The surface this binder covers on an IS200/IS605 family transposase from Acidobacteriota is built around an exposed β-strand, with aromatic and other nonpolar side chains beside it and basic residues nearby. The binder, a 67-residue minibinder, pairs its third strand with that target strand and lays its first helix alongside. All structures and binding effects described here are predicted by computation rather than measured in a laboratory.

Target sequence: MPANIHPACETGDIAMSHTHFLFHIVFATKDRRLLIANEWESELHAYISGIIKNHGGQTLEIGGMPDHLHIATQLDLKAGFPDLMRDVKASSSRWVRQNRLREFSWQRRYGAFTISESALEPVRRYIRNQKSHHLGQSFEDEYRSLLRKHRIAFEDEYLWA

Starting binder sequence: METDDYIYFRREDPGAPYVGRIDKKTPSVALVDIDVGDPEVDKLMKKIMKAYIKVREKLEKEAKENQ

In silico complex, binder last:
């Protein structure tokens, strides 16, 4: 019965004693331009989800707007977080440029935050509802609110530089 | 830099904010404005993740000892 076995719970010799590393990852298109078309947004999200899976993770929710995306995902930190993010951004931007929009690029920087088990479903719901959420709110305002919610000090001139 | 509640990880640029913060009590990690492909940031990310795993293991051991 697989309900009691998490993907990382195969032996007692895993370097991490905990099987769940839940992250909320956020990044935007270059200069927050509206580059992600509705017609292929879901293909982009599926492509990114495949990359995460290849790095031993499991995407739980992915959503966004034409200028950014949010990912809630389980990650295997043994597989290397920087390598994952490098591959996600490089491979997905190449895929978009080759198949959908030649001028596409991501903003260079990203943010990521752990999610507690109790916060997972609220975060997933937030990600599912991105289109409704942004009817009147910019990505910049959303990101500032997220940093404040996590009690993170920031300077405007360093954000998304 | 480490306080009772937090561990901070910073770039060498004296004016830049931290790239990572671990909250030892929740526990949680925040990664702020991470530059993909920067060797300094990659090195810091490895340190952050190793430290976070240790915080999680410590809290799990303490929870077992209180059972």
């Amino acid at each position: 019965m697989p309900a009691n076995i998490h993907p990382a719970c195969e032996t007692g010799d895993i370097a991490m004693s905990h099987t769940h590393f839940l992250f909320h990852i956020v990044f935007a298109t270059k200069d927050r331009r509206l580059l992600i078309a509705n017609e292929w947004e879901s293909e982009l999200h599926a492509y990114i989800s495949g990359i995460i899976k290849n790095h031993g993770g499991q995407t739980l929710e992915i959503g966004g707007m034409p200028d950014h995306l949010h990912i809630a995902t389980q990650l295997d930190l043994k597989a290397g977080f920087p390598d994952l993010m490098r591959d996600v951004k490089a491979s997905s931007s190449r895929w978009v440029r080759q198949n959908r929009l030649r001028e596409f690029s991501w903003q260079r920087r990203y943010g990521a935050f752990t999610i507690s088990e109790s916060a997972l479903e609220p975060v997933r719901r937030y990600i599912r509802n991105q289109k409704s959420h942004h009817l009147g709110q910019s990505f910049e305002d959303e990101y500032r609110s997220l940093l404040r919610k996590h009690r993170i000090a920031f300077e405007d001139e360093y954000l998304w530089a | 830099m480490e306080t009772d509640d937090y561990i901070y990880f910073r770039r060498e640029d004296p004016g830049a904010p931290y790239v990572g913060r671990i909250d030892k009590k929740t526990p949680s990690v925040a990664l702020v404005d991470i530059d993909v492909g920067d060797p300094e940031v990659d090195k810091l990310m490895k340190k952050i993740m190793k430290a976070y795993i240790k915080v999680r293991e410590k809290l799990e051991k303490e929870a077992k000892e209180n059972q």

Each mutant is compared with the parent, the best design up to that point.

Q: Binder Ile34 sits in the pairing strand. What does p.Ile34Lys do?

A: It is strongly disfavored by the calculation. Ile34 rests against target Tyr110, and their backbones share a hydrogen bond. With lysine, no reliable binding pose emerges. A charged, flexible chain is probably a poor substitute for a nonpolar, β-branched residue that suits both the strand and the neighboring ring.

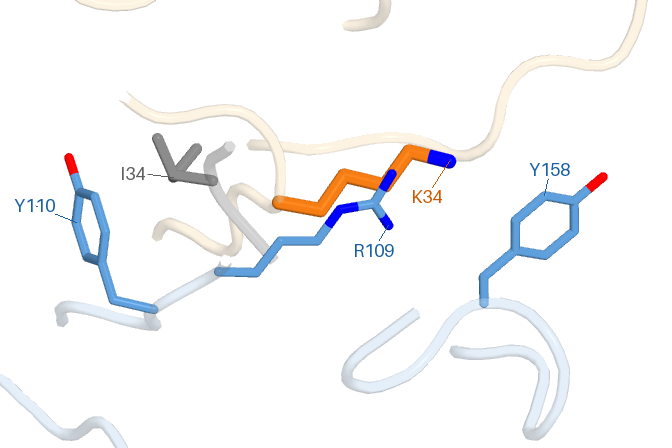
Close-up of p.Ile34Lys on the parent's pose, with the old side chain gray, the new one orange, and target Arg109, Tyr110 and Tyr158 blue. Throughout, dashed lines are the polar contacts of just the one model drawn; the text follows the consensus of the predictions, so the two can differ.

Q: How does p.Met45Trp, in the binder's first helix, fare?

A: The modelled interface deteriorates. Tryptophan touches target Phe81 and Pro82 just as methionine does, but elsewhere the binder loses contacts with target Ile152, Tyr158 and Leu159. The large, rigid ring may fit only by shifting the rest of the binder.

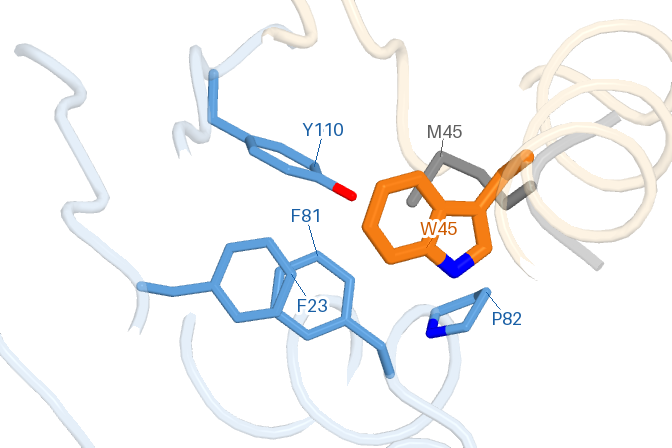
The p.Met45Trp mutation with target Phe23, Phe81, Pro82 and Tyr110.

Q: What happens when p.Leu31Gln places an amide in the pairing strand?

A: Binding is predicted to diminish sharply. Binder Leu31 nestles against target Phe81 and Ala112 and pairs with the latter's backbone, whereas the mutant cannot be placed with confidence. Glutamine is close to leucine in size, so the likely problem is its polarity in a greasy site.

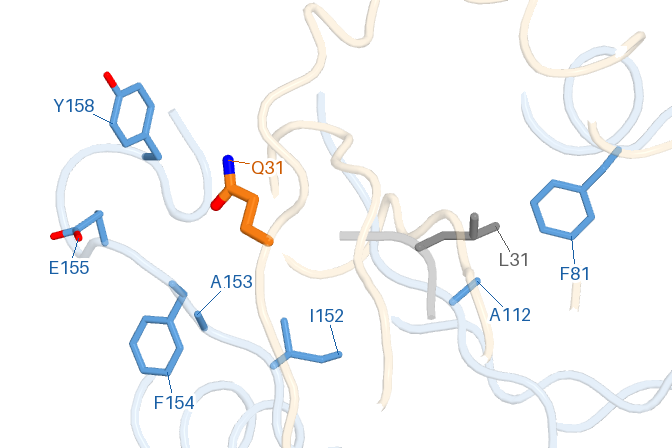
The p.Leu31Gln mutation on the parent's pose, near target Phe81 and Ala112.

Q: Two residues along the strand, what is the effect of p.Asp33His?

A: It is expected to hurt badly. Binder Asp33 makes a backbone hydrogen bond with target Tyr110 and touches target Leu159. Histidine leaves the complex without a dependable pose, perhaps because it adds bulk, removes a negative charge near a basic surface, or both.

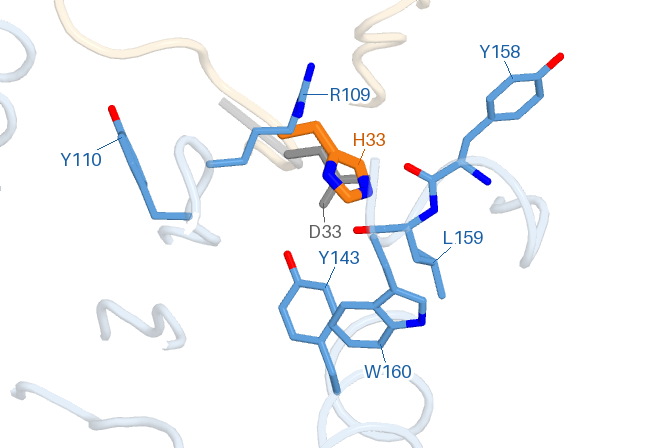
The p.Asp33His mutation among target Arg109, Tyr110, Tyr143 and Leu159.

Q: What about an acidic residue at binder position 34, with p.Ile34Asp?

A: The calculation disfavors it. Both the packing and the backbone pairing with target Tyr110 disappear. Aspartate instead touches target Arg109 and forms a backbone hydrogen bond to target Arg108, while several other contacts rearrange. These basic neighbors may explain why it fares less badly than lysine, but neither charge appears to replace nonpolar contact with the tyrosine.

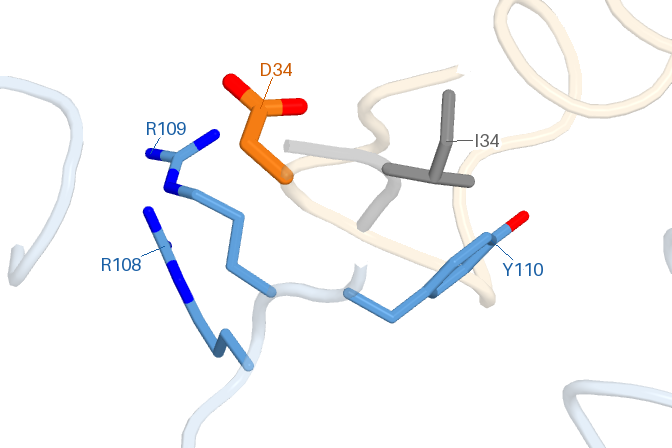
The p.Ile34Asp mutation beside target Arg108, Arg109 and Tyr110.

Q: Binder Asp35 ends the pairing strand. How does p.Asp35Val compare?

A: This mutation is predicted to diminish binding. Aspartate lies against target Arg108, and valine touches both Arg108 and Arg109, while binder Asp33 loses target Leu159. An acid plausibly suits these two arginines better than a hydrocarbon does, even one that reaches both.

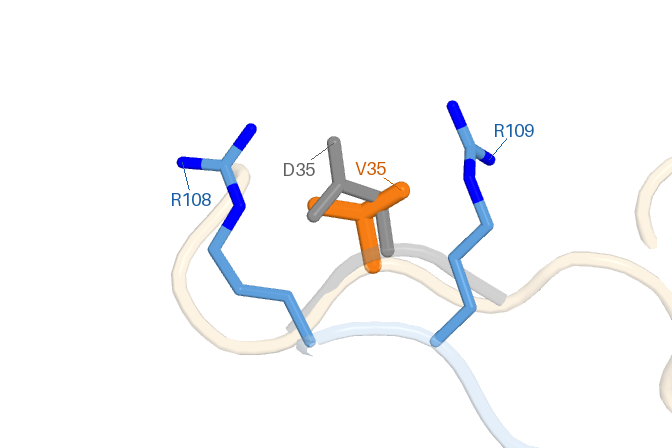
The p.Asp35Val mutation with target Arg108 and Arg109.

Q: Back in the helix, what follows from p.Met45Arg?

A: The modelled interface deteriorates severely. Methionine's packing against target Phe81 and Pro82 gives way to an uncertain pose. Burying arginine's charge against these nonpolar rings would probably strip away its water with little compensation.

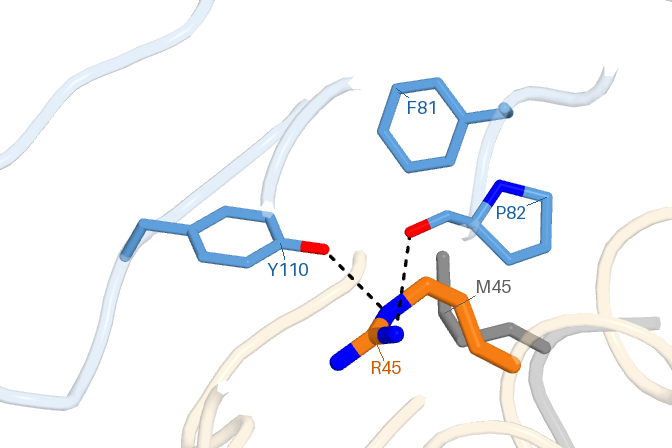
The p.Met45Arg mutation near target Phe81, Pro82 and Tyr110.

Q: How does the pairing strand respond to p.Asp33Tyr?

A: The mutant is heavily disfavored by the calculation. The parent's backbone bond to target Tyr110 and contact with target Leu159 are replaced by no trustworthy arrangement. Together with histidine, this suggests that binder position 33 prefers something small or acidic, though the two mutants cannot separate size from charge.

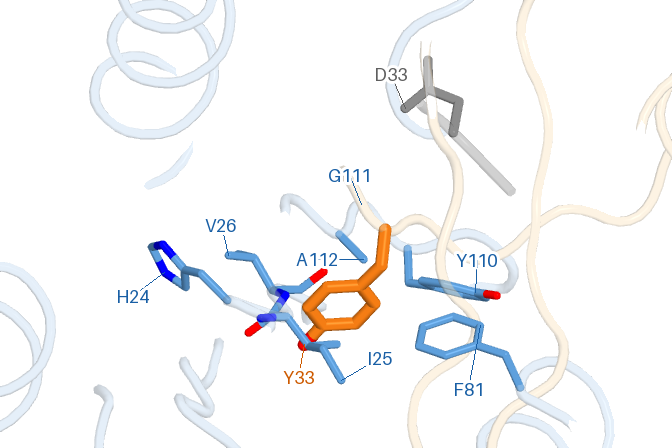
The p.Asp33Tyr mutation on the parent's pose, with target Tyr110, Gly111 and Ala112.

Q: Binder Glu57 lies farther along the helix. What does p.Glu57Phe do?

A: It is expected to hurt. Neither residue keeps a steady contact with the target, yet other interactions vanish, including the backbone bond between binder Asp33 and target Tyr110. The local contacts do not explain why.

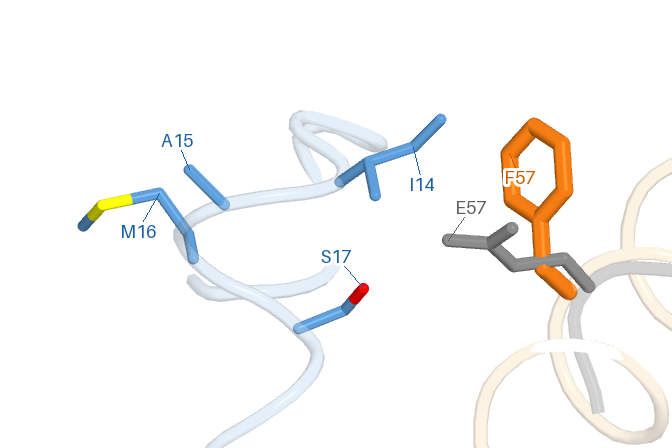
The p.Glu57Phe mutation with target Ile14, Ala15, Met16 and Ser17.

Q: In the binder's second strand, what comes of p.Arg21Leu?

A: Predicted binding diminishes greatly. Arginine hydrogen-bonds to the backbone of target His150 and Arg151, and the leucine mutant has no convincing pose. Leucine's side chain cannot donate hydrogen bonds, so the mutation probably removes an anchor.

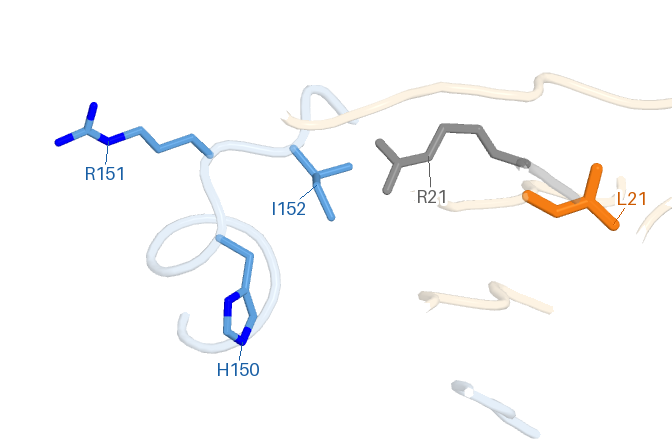
The p.Arg21Leu mutation beside target His150, Arg151 and Ile152.

Q: What if p.Leu31Phe puts an aromatic ring in the pairing strand?

A: The calculation is essentially indifferent, and leucine stays. Phenylalanine preserves the contacts with target Phe81 and Ala112 and also reaches target Phe23, while binder Met49 trades target Leu77 for Phe21. Set against glutamine, this suggests that nonpolar character matters more here than exact shape.

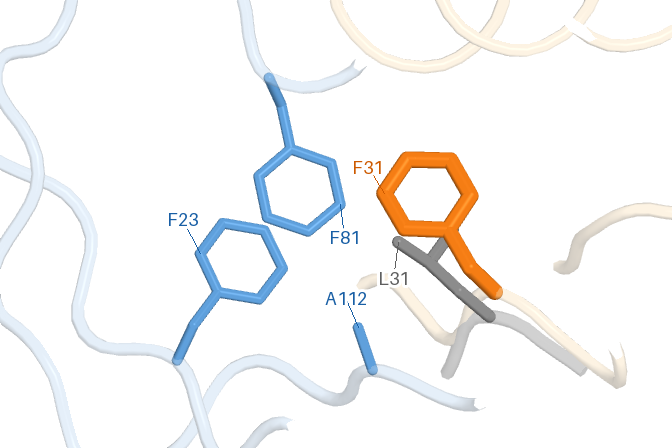
The p.Leu31Phe mutation with target Phe23, Phe81 and Ala112.

Q: Binder Val29 lies early in the same strand. How does p.Val29Leu fare?

A: The modelled interface improves greatly, and this mutant becomes the parent. Valine leans on target Thr114. Leucine keeps the backbone hydrogen bonds to that residue but rests its side chain on target Phe23. Its extra reach seems to give better hydrophobic packing, outweighing lost contacts such as those of binder Met49 with target Phe23 and binder Ile53 with target Phe21.

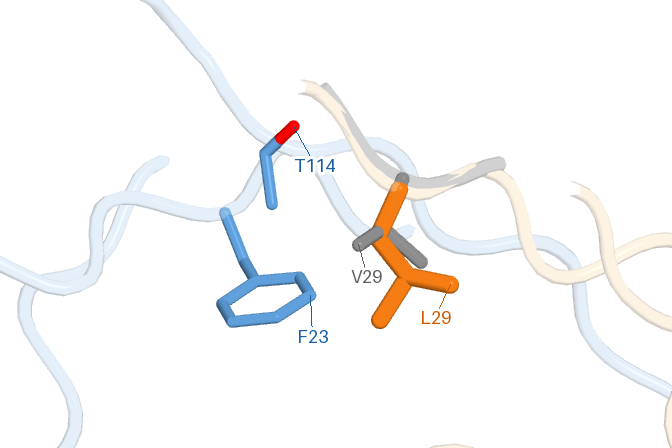
The p.Val29Leu mutation with target Phe23 and Thr114.

Q: With binder Leu29 in place, what does p.Met45Val do in the helix?

A: It is predicted to boost binding and is carried forward too. Valine still touches target Phe81 and Pro82. Binder Asp42 and Lys46 now also meet that proline, and binder Asp35 gains a salt bridge to target Arg109, although binder Tyr18 loses target Ile152. A compact nonpolar residue may let the helix settle closer, which would fit the results for bulky tryptophan and charged arginine.

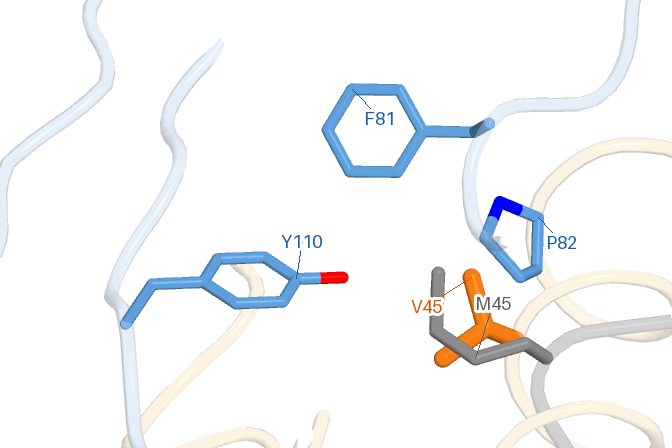
The p.Met45Val mutation near target Phe81, Pro82 and Tyr110.

Q: What is the effect of p.Pro27Gly, in the loop before the pairing strand?

A: Predicted binding hardly changes, so the parent is kept. Proline has no lasting contact with the target, and glycine only grazes target Thr114. Binder Tyr18 picks up contacts with target Ile152 and Ala153, without evident benefit.

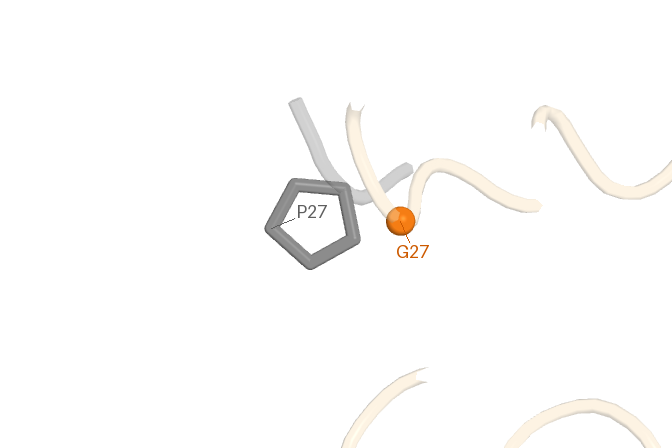
The p.Pro27Gly mutation, with no target residue near enough to draw.

Q: How does an amide serve in the second strand, with p.Arg21Asn?

A: It is disfavored by the calculation. Asparagine retains the hydrogen bonds to the backbone of target His150 and Arg151, but lacks the packing against Arg151 that arginine has in this parent. Since the penalty is milder than leucine's on the earlier parent, hydrogen bonding appears central, with arginine's length adding to it.

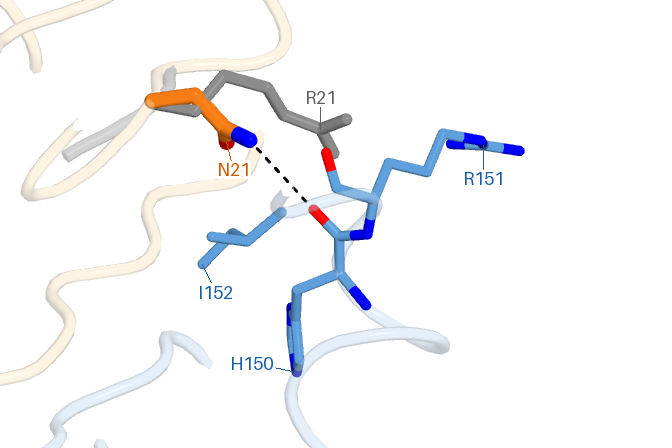
The p.Arg21Asn mutation beside target His150, Arg151 and Ile152.

Q: What happens when p.Gly15Asn adds a side chain to a binder loop?

A: It is expected to make little difference and is not retained. Glycine has no steady target contact in this parent, and asparagine merely brushes target Tyr158, while binder Tyr18 regains target Ile152. The position seems peripheral.

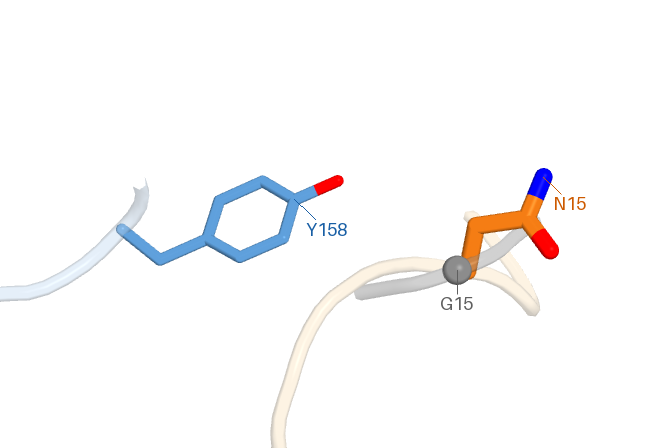
The p.Gly15Asn mutation near target Tyr158.

The best design overall carries p.Val29Leu and p.Met45Val. The calculation strongly favors it over the start and models its interface with confidence.

Final binder sequence: METDDYIYFRREDPGAPYVGRIDKKTPSLALVDIDVGDPEVDKLVKKIMKAYIKVREKLEKEAKENQ

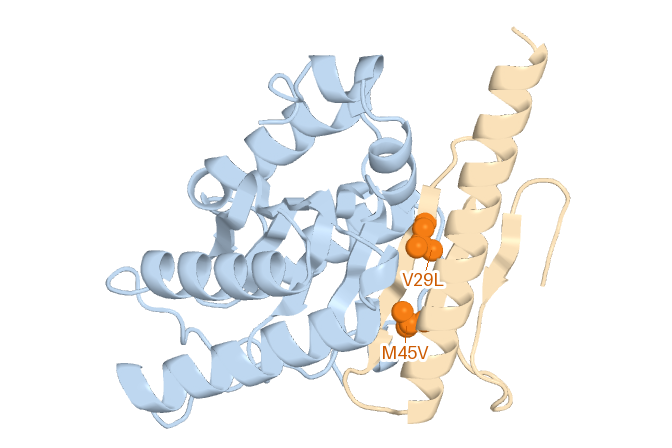
The final complex, with the target pale blue, the binder pale orange, and the side chains changed by p.Val29Leu and p.Met45Val as orange spheres.

Against this target, the predictions favor a binder strand that pairs with the backbone of target Tyr110, Ala112 and Thr114 while covering the nearby rings with nonpolar side chains. On the binder, that means leucine at 29 to reach target Phe23, leucine or phenylalanine at 31 against target Phe81, and isoleucine at 34 against target Tyr110. Aspartate is preferred at binder positions 33 and 35, which in the final model form a hydrogen bond to target Tyr143 and a salt bridge to target Arg109, respectively.

Around the strand, they favor a long hydrogen-bond donor, arginine, at binder position 21 and a compact nonpolar residue, valine, at 45. The final helix also covers target Phe21, Phe23 and Leu77 with binder Met49, Tyr52 and Ile53, and pairs binder Asp42 with target Arg86, though no mutant tests these positions. The predictions argue against glutamine at binder position 31, charge at 34, rings at 33, bulk or positive charge at 45, and nonpolar replacements at 21, 35 or 57.